A binder for this site on a phage gp6-like head-tail connector protein has a mixed surface to satisfy. Small aliphatic side chains, which favor burial away from water, lie among amides, histidines and carboxylates, which need polar partners once that water is gone. The problem is to cover the first kind without stranding the second.

The target sequence is: MANILTTAEAASVLRCTIDNEEMLRLLPQVDAYIKRATGRDWTADPVIAPEAKNAARMLLVLWFENPGMIASGIATLNHGLTAALVQLEAMALNYHTFEGLSGSGYISLPGVKRGDVVASVTGIIGLSGDQSASFETVISLDDHLKQVASDLSGKWFRAHIIPPGDL

The starting design, a 72-residue minibinder with three helices, is: SSSLSPREEAKRKIARKLEELLRELRRLREYYGDPNDENYKIISHALEAAKYLNDYAALLYIKRIIRKVLSN

Co-folded model of the target and the binder:
Amino acid sequence: MANILTTAEAASVLRCTIDNEEMLRLLPQVDAYIKRATGRDWTADPVIAPEAKNAARMLLVLWFENPGMIASGIATLNHGLTAALVQLEAMALNYHTFEGLSGSGYISLPGVKRGDVVASVTGIIGLSGDQSASFETVISLDDHLKQVASDLSGKWFRAHIIPPGDL
Amino acid sequence: SSSLSPREEAKRKIARKLEELLRELRRLREYYGDPNDENYKIISHALEAAKYLNDYAALLYIKRIIRKVLSN
Repeated sequence: MANILTTAEAASVLRCTIDNEEMLRLLPQVDAYIKRATGRDWTADPVIAPEAKNAARMLLVLWFENPGMIASGIATLNHGLTAALVQLEAMALNYHTFEGLSGSGYISLPGVKRGDVVASVTGIIGLSGDQSASFETVISLDDHLKQVASDLSGKWFRAHIIPPGDL
Repeated sequence: SSSLSPREEAKRKIARKLEELLRELRRLREYYGDPNDENYKIISHALEAAKYLNDYAALLYIKRIIRKVLSN
């Protein structure tokens, strides 16, 4: 099982060697804390969210420099870390990752309902940036997202889908 | 009536609701008044943290903070 941060990424942010014992001890603890705080195992995503890596960097630095601060709830002392975790929690609720289809059609997205707003769709593998034009703007079929573009196979996306009751 | 797409309408609705809730939260802070009051501190931290959030995440967070301070 990979961590949110690779050992190379972690060593780079701490400016230490990849065999630093404290860094290696902290990596699984950072992952466990973020999973508990946001309600999602970010290591299980096919592409680890850059926002999860950002939160992990901030937490790793904090704990590496202040080893006595390990506990849930410490975020009250750091506005940036509070925001990073809150953003991940919001993403855990409403972001969906999926592969495109070889032709137009309905992509399986369990949990979305007709009428939910497709606020954005971003390319994460094979394409980058805003790809919203390739998909419907409002969910038209429960548990599905309609792809309107012809061939997106092999490409991966992240959709932000908002229930109208949250507006 | 609006000529905006559902995506654009959702963004505008979120922004308007967030602005309304931020005004409410600032009013609540003034009600508590004392920087040493625990609710005052909670609100101050939340207002600062919200600066780093997108509007949707901020909306959810500020709603939760308002509920928290009103129930304390």

All structures and binding effects here are computed, and none has been tested by experiment. Each round makes one or more swaps in the best design so far. Target residues are marked as such, and all others belong to the binder.

Q: Does R64L, in helix 3, cost us anything in binding to the target?

A: No cost; binding is predicted to hold. R64 forms a salt bridge with target E89, while leucine finds no lasting contact. The bridge may be worth little, as often happens when water competes for both charges. The starting design stays.

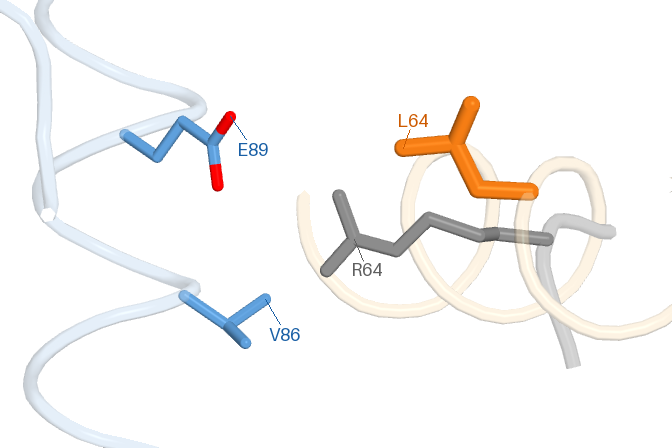
R64L beside target V86 and E89, with the old side chain in gray, the new one in orange and target residues in blue. Each close-up shows one of several predicted models, with close polar atoms joined by dashes; a bond that most other predictions lack is treated as absent in the text.

Q: In terms of binding, is R64V an improvement or a regression over the best design so far?

A: Neither; it is predicted to perform on par. Valine also gives up the bridge to target E89, while R7 picks up packing against target V118. The swap is not kept.

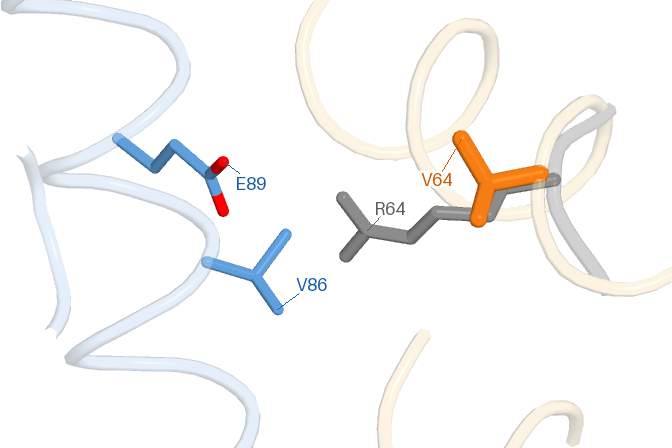
R64V with target V86 and E89.

Q: Tighter or looser binding after R7Y in helix 1, with L60N and K63R in helix 3?

A: Looser, by prediction. Beforehand, R7 hydrogen-bonds to the backbone of target V118 and A119, L60 grazes target A90, and K63 grazes target D166. The variant cannot be placed reliably on the target, so no single swap can be blamed. All are dropped.

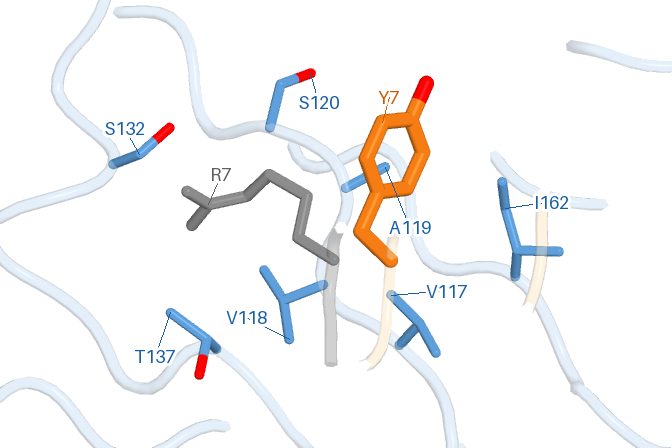
R7Y with target V117 to S120, S132, T137 and I162.

Q: How does H45A, in helix 2, stack up against the best design so far?

A: Behind it in predicted binding. H45 packs against target H79 and T82 and hydrogen-bonds to them, whereas the alanine variant has no dependable binding position. A methyl group probably cannot replace the ring's reach and surface. H45 stays.

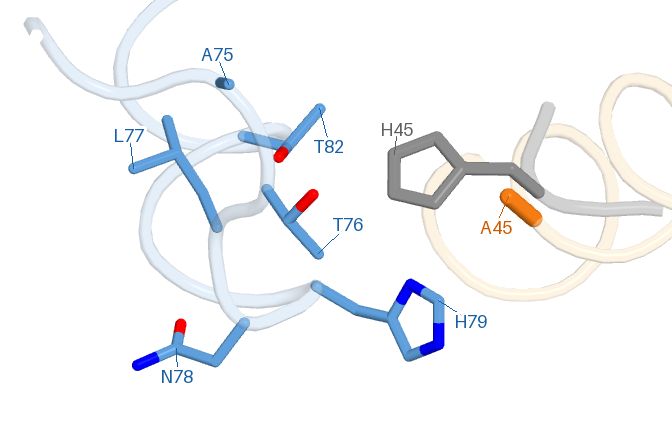
H45A with target A75 to H79 and T82.

Q: Is the R7E variant going to bind the target worse?

A: No, it is expected to bind about equally. Glutamate cannot donate arginine's hydrogen bonds to the target backbone, but it still rests against target A119. Tolerance of a reversed charge suggests that those bonds are dispensable. With no gain, R7 remains.

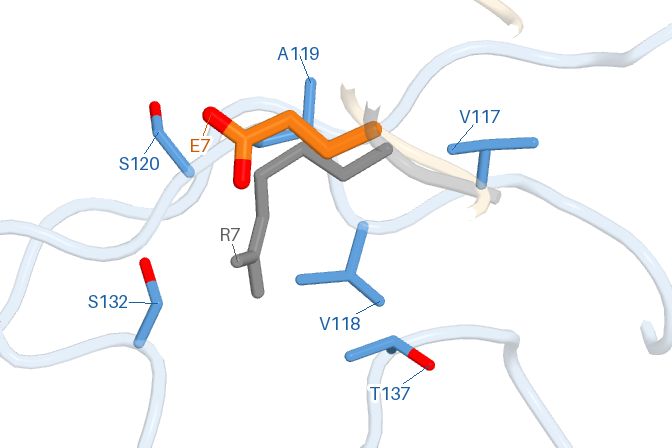
R7E with target V117 to S120, S132 and T137.

Q: Does Y56R, in helix 3, cost us any binding?

A: Yes, predicted binding drops. Y56 lies against target N94, H160, I162 and D166, and hydrogen-bonds to target N94 and D166. Arginine retains only the packing on target I162. This spot seems to suit a rigid ring with a polar tip better than a flexible cation, and Y56 stays.

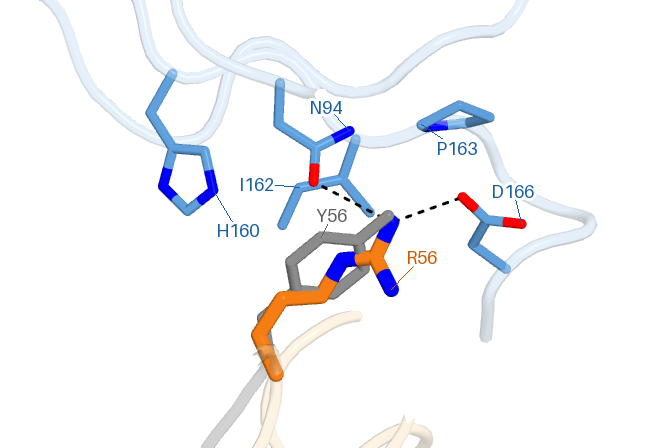
Y56R with target N94, H160, I162, P163 and D166.

Q: Is R64A an improvement or a regression in binding?

A: Neither; the prediction puts it on par. The bridge to target E89 disappears, and R7 again gains contact with target V118. Since even alanine serves, bulk at position 64 appears no more necessary than charge. The design is unchanged.

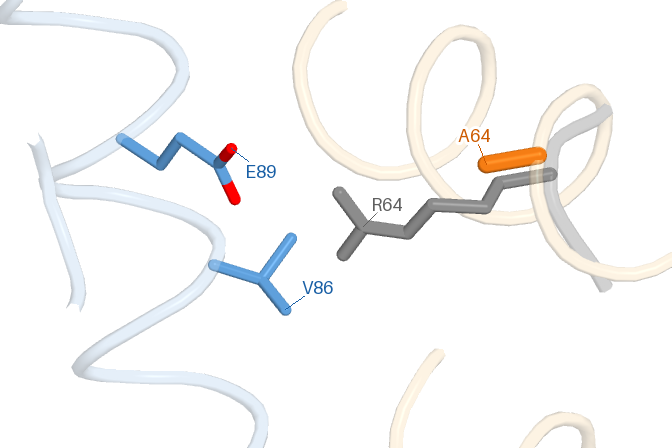
R64A with target V86 and E89.

Q: Tighter or looser binding after A10G, in helix 1?

A: Neither, really, as modelled. A10 nestles against target V117 and L167, while glycine only brushes the latter. New packing by R7 on target V118 and by I14 on target I162 may make up for the missing methyl. A10 is retained.

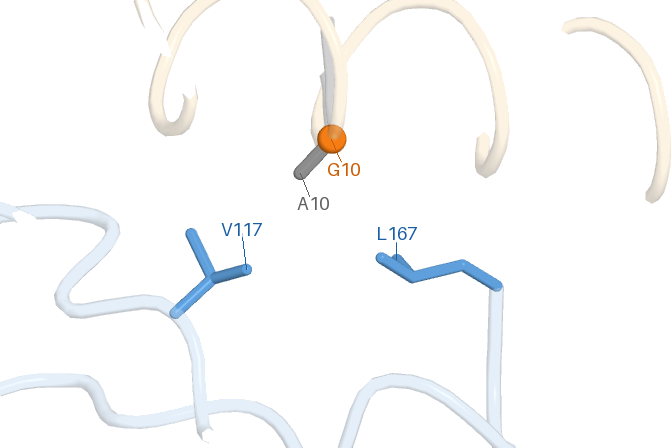
A10G with target V117 and L167.

Q: How does N54H, in the loop between helices 2 and 3, compare with the best design so far?

A: Ahead of it in predicted binding. N54 hardly reaches target Q87, but H54 packs against it, and a backbone hydrogen bond links the two residues. Engaging this amide more closely probably steadies the loop on the target. N54H is carried forward.

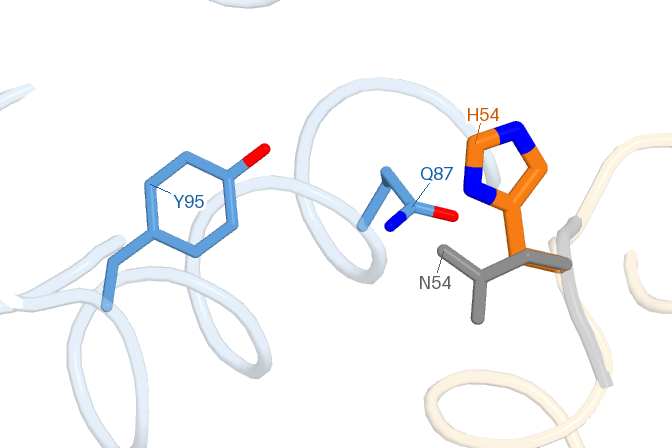
N54H with target Q87 and Y95.

Q: Is D37N, in the loop before helix 2, going to make binding worse?

A: No, predicted binding is about equal. Neither aspartate nor asparagine stays in contact with the target, so removing the charge has no direct interaction to alter. The swap is set aside.

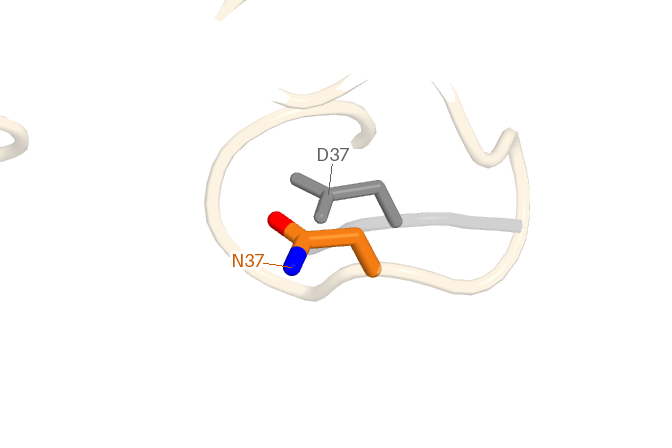
D37N, with no target residue near enough to draw.

Q: Do I14L in helix 1, L53K in the loop after helix 2 and K63I in helix 3 together cost us anything?

A: Yes, a great deal of predicted binding is lost. I14 ordinarily meets target L167, L53 covers target A83, V86 and Q87, and K63 skims target D166. The variant yields no trustworthy complex. Putting lysine's charge on a largely nonpolar patch is a plausible cause, but the round does not isolate it. None is kept.

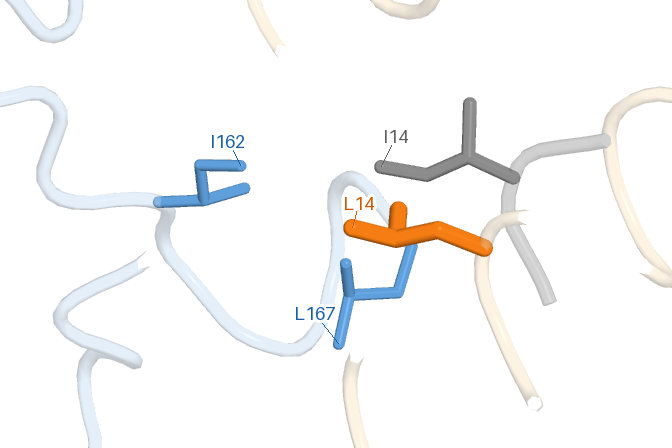
I14L with target I162 and L167.

Q: For binding, is A49V in helix 2 an improvement or a regression?

A: Neither; it is computed to be on par. Valine keeps alanine's packing on target H79 and T82 and extends it to target A83, but H45 loses its hydrogen bonds to target H79 and T82. Gain and loss may cancel, and the best design so far stands.

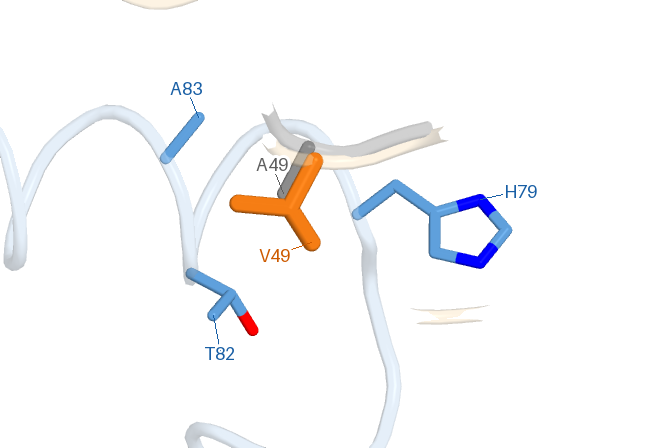
A49V with target H79, T82 and A83.

Q: Tighter or looser binding when A49V comes with L59F and K63R in helix 3?

A: Tighter, the prediction says. Where L59 and K63 only skim target D166, F59 packs against it and R63 forms a salt bridge with it, a pairing that suits arginine's flat, charged head. V49 again reaches target A83. Elsewhere, K17 gains packing on target L167 and a hydrogen bond to its backbone, while H45 loses its bond to target T82.

A49V alone makes little difference, which points toward the helix 3 pair or the combination, without singling out any swap. All three are carried forward.

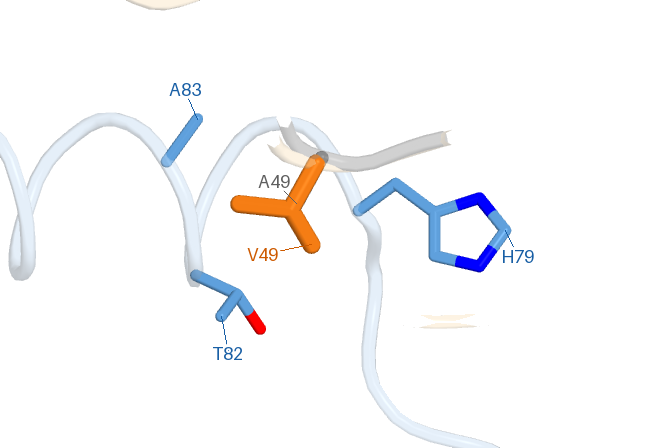
A49V with target H79, T82 and A83.

Q: How does D37N stack up when made on this updated design?

A: Roughly level in modelled binding. Position 37 still has no stable contact with the target as either acid or amide, and D37 stays.

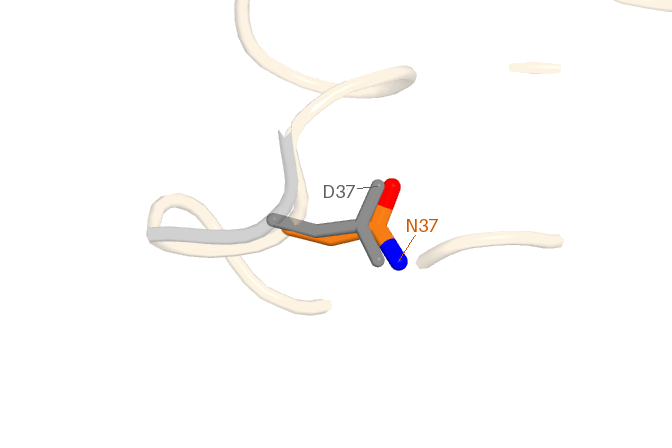
D37N, with no target residue within drawing range.

Q: Is a variant with E48T in helix 2, plus Y56R and L60Y in helix 3, going to bind worse?

A: Yes, it is predicted to bind far worse. Before the swaps, E48 leans on target H79, Y56 sits among target N94, H160, I162 and D166, and L60 lightly touches target A90, N94 and D166. Afterward, no reliable arrangement emerges. Y56R is harmful alone and probably contributes, though the share of the others is unknown. All are discarded.

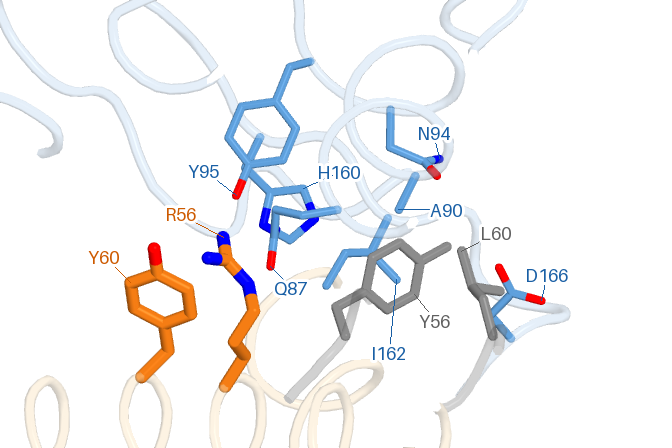
Y56R and L60Y laid onto the earlier design's pose, with target Q87, A90, N94, Y95, H160, I162 and D166.

Q: Is there a cost to combining P6K in helix 1 with E48Q and Y56R?

A: Yes, a large loss of predicted binding. The swaps replace P6, which lies against target T137 and V138, along with E48 at target H79 and the tyrosine beside target N94 and D166. The variant's placement is too uncertain to show new contacts. Y56R is again a suspect, but may not account for the whole drop. Nothing is kept.

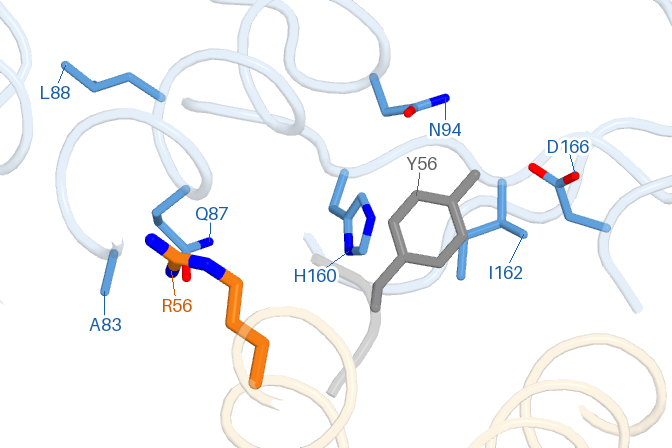
Y56R laid onto the earlier design's pose, with target A83, Q87, L88, N94, H160, I162 and D166.

Q: Is R64Q an improvement or a regression over the best design so far?

A: Neither; expected binding is on par. Glutamine loses the bridge to target E89 and makes no persistent contact in its place, just as the nonpolar replacements do. R64 remains.

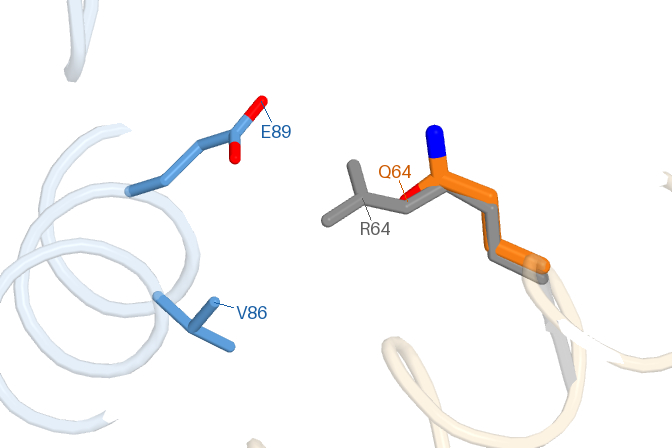
R64Q with target V86 and E89.

Q: Tighter or looser binding after the loop swap H54D?

A: Tighter, as computed. The backbone hydrogen bond with target Q87 persists, and histidine's packing gives way to further hydrogen bonding with that residue. A carboxylate is a good acceptor for a glutamine amide, which may explain the gain. H45 also acquires a hydrogen bond to the backbone of target T76. H54D is carried forward.

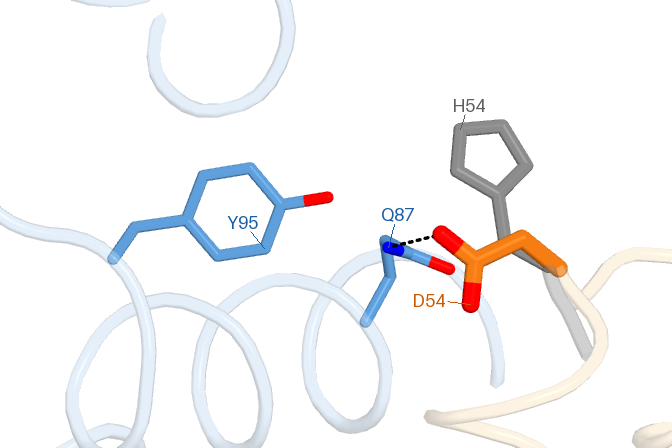
H54D with target Q87 and Y95.

Q: How does I42M in helix 2, with K68E and S71A in helix 3, stack up against the best design so far?

A: Roughly level in predicted binding. None of these positions holds a contact with the target before or after, which fits the lack of effect. The swaps are left out.

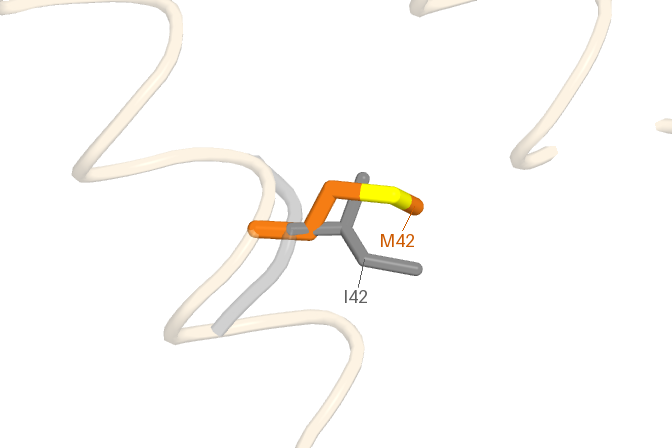
I42M, with no target residue close enough to show.

The best design overall carries A49V, N54D (by way of histidine), L59F and K63R. It is predicted to bind far better than the start, and its interface is modelled with confidence.

Its sequence is: SSSLSPREEAKRKIARKLEELLRELRRLREYYGDPNDENYKIISHALEVAKYLDDYAAFLYIRRIIRKVLSN

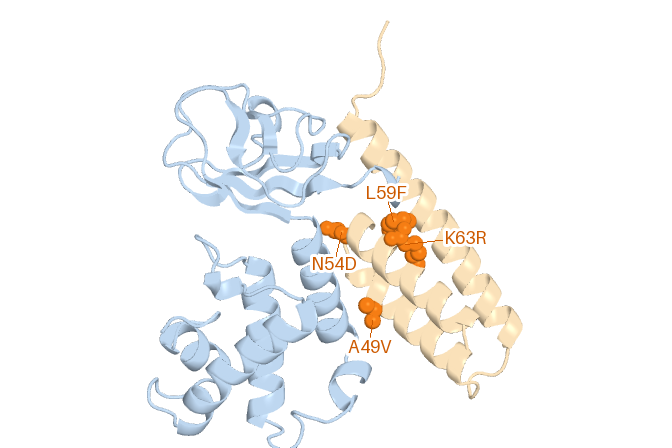
The whole final complex, with the target in pale blue, the binder in pale orange and side chains that differ from the start as orange spheres.

For this target, the predictions favor nonpolar cover flanked by well-matched polar groups. In helix 3 they favor tyrosine at 56, which offers a ring to target H160 and I162 and hydrogen bonds to target N94 and D166. Phenylalanine at 59 and arginine at 63 also engage target D166, and are supported as a set with valine at 49. In the loop, position 54 does best with a residue that engages target Q87, aspartate above histidine and histidine above asparagine.

Along the target helix, the favored design keeps histidine at 45 against target T76 and H79, a small nonpolar residue at 49, and leucine at 53 over target A83 and V86. Helix 1 adds nonpolar cover, with P6 on target V138 and A10 and I14 on target L167, although glycine is tolerated at 10.

The predictions argue against cutting H45 down to alanine or replacing Y56 with arginine. Lysine at 6 or 53, tyrosine at 7, and asparagine or tyrosine at 60 call for caution, as do the other swaps seen only in losing combinations. By contrast, the salt bridge to target E89, the positive charge at 7 and the tested positions away from the interface can change with little effect on predicted binding.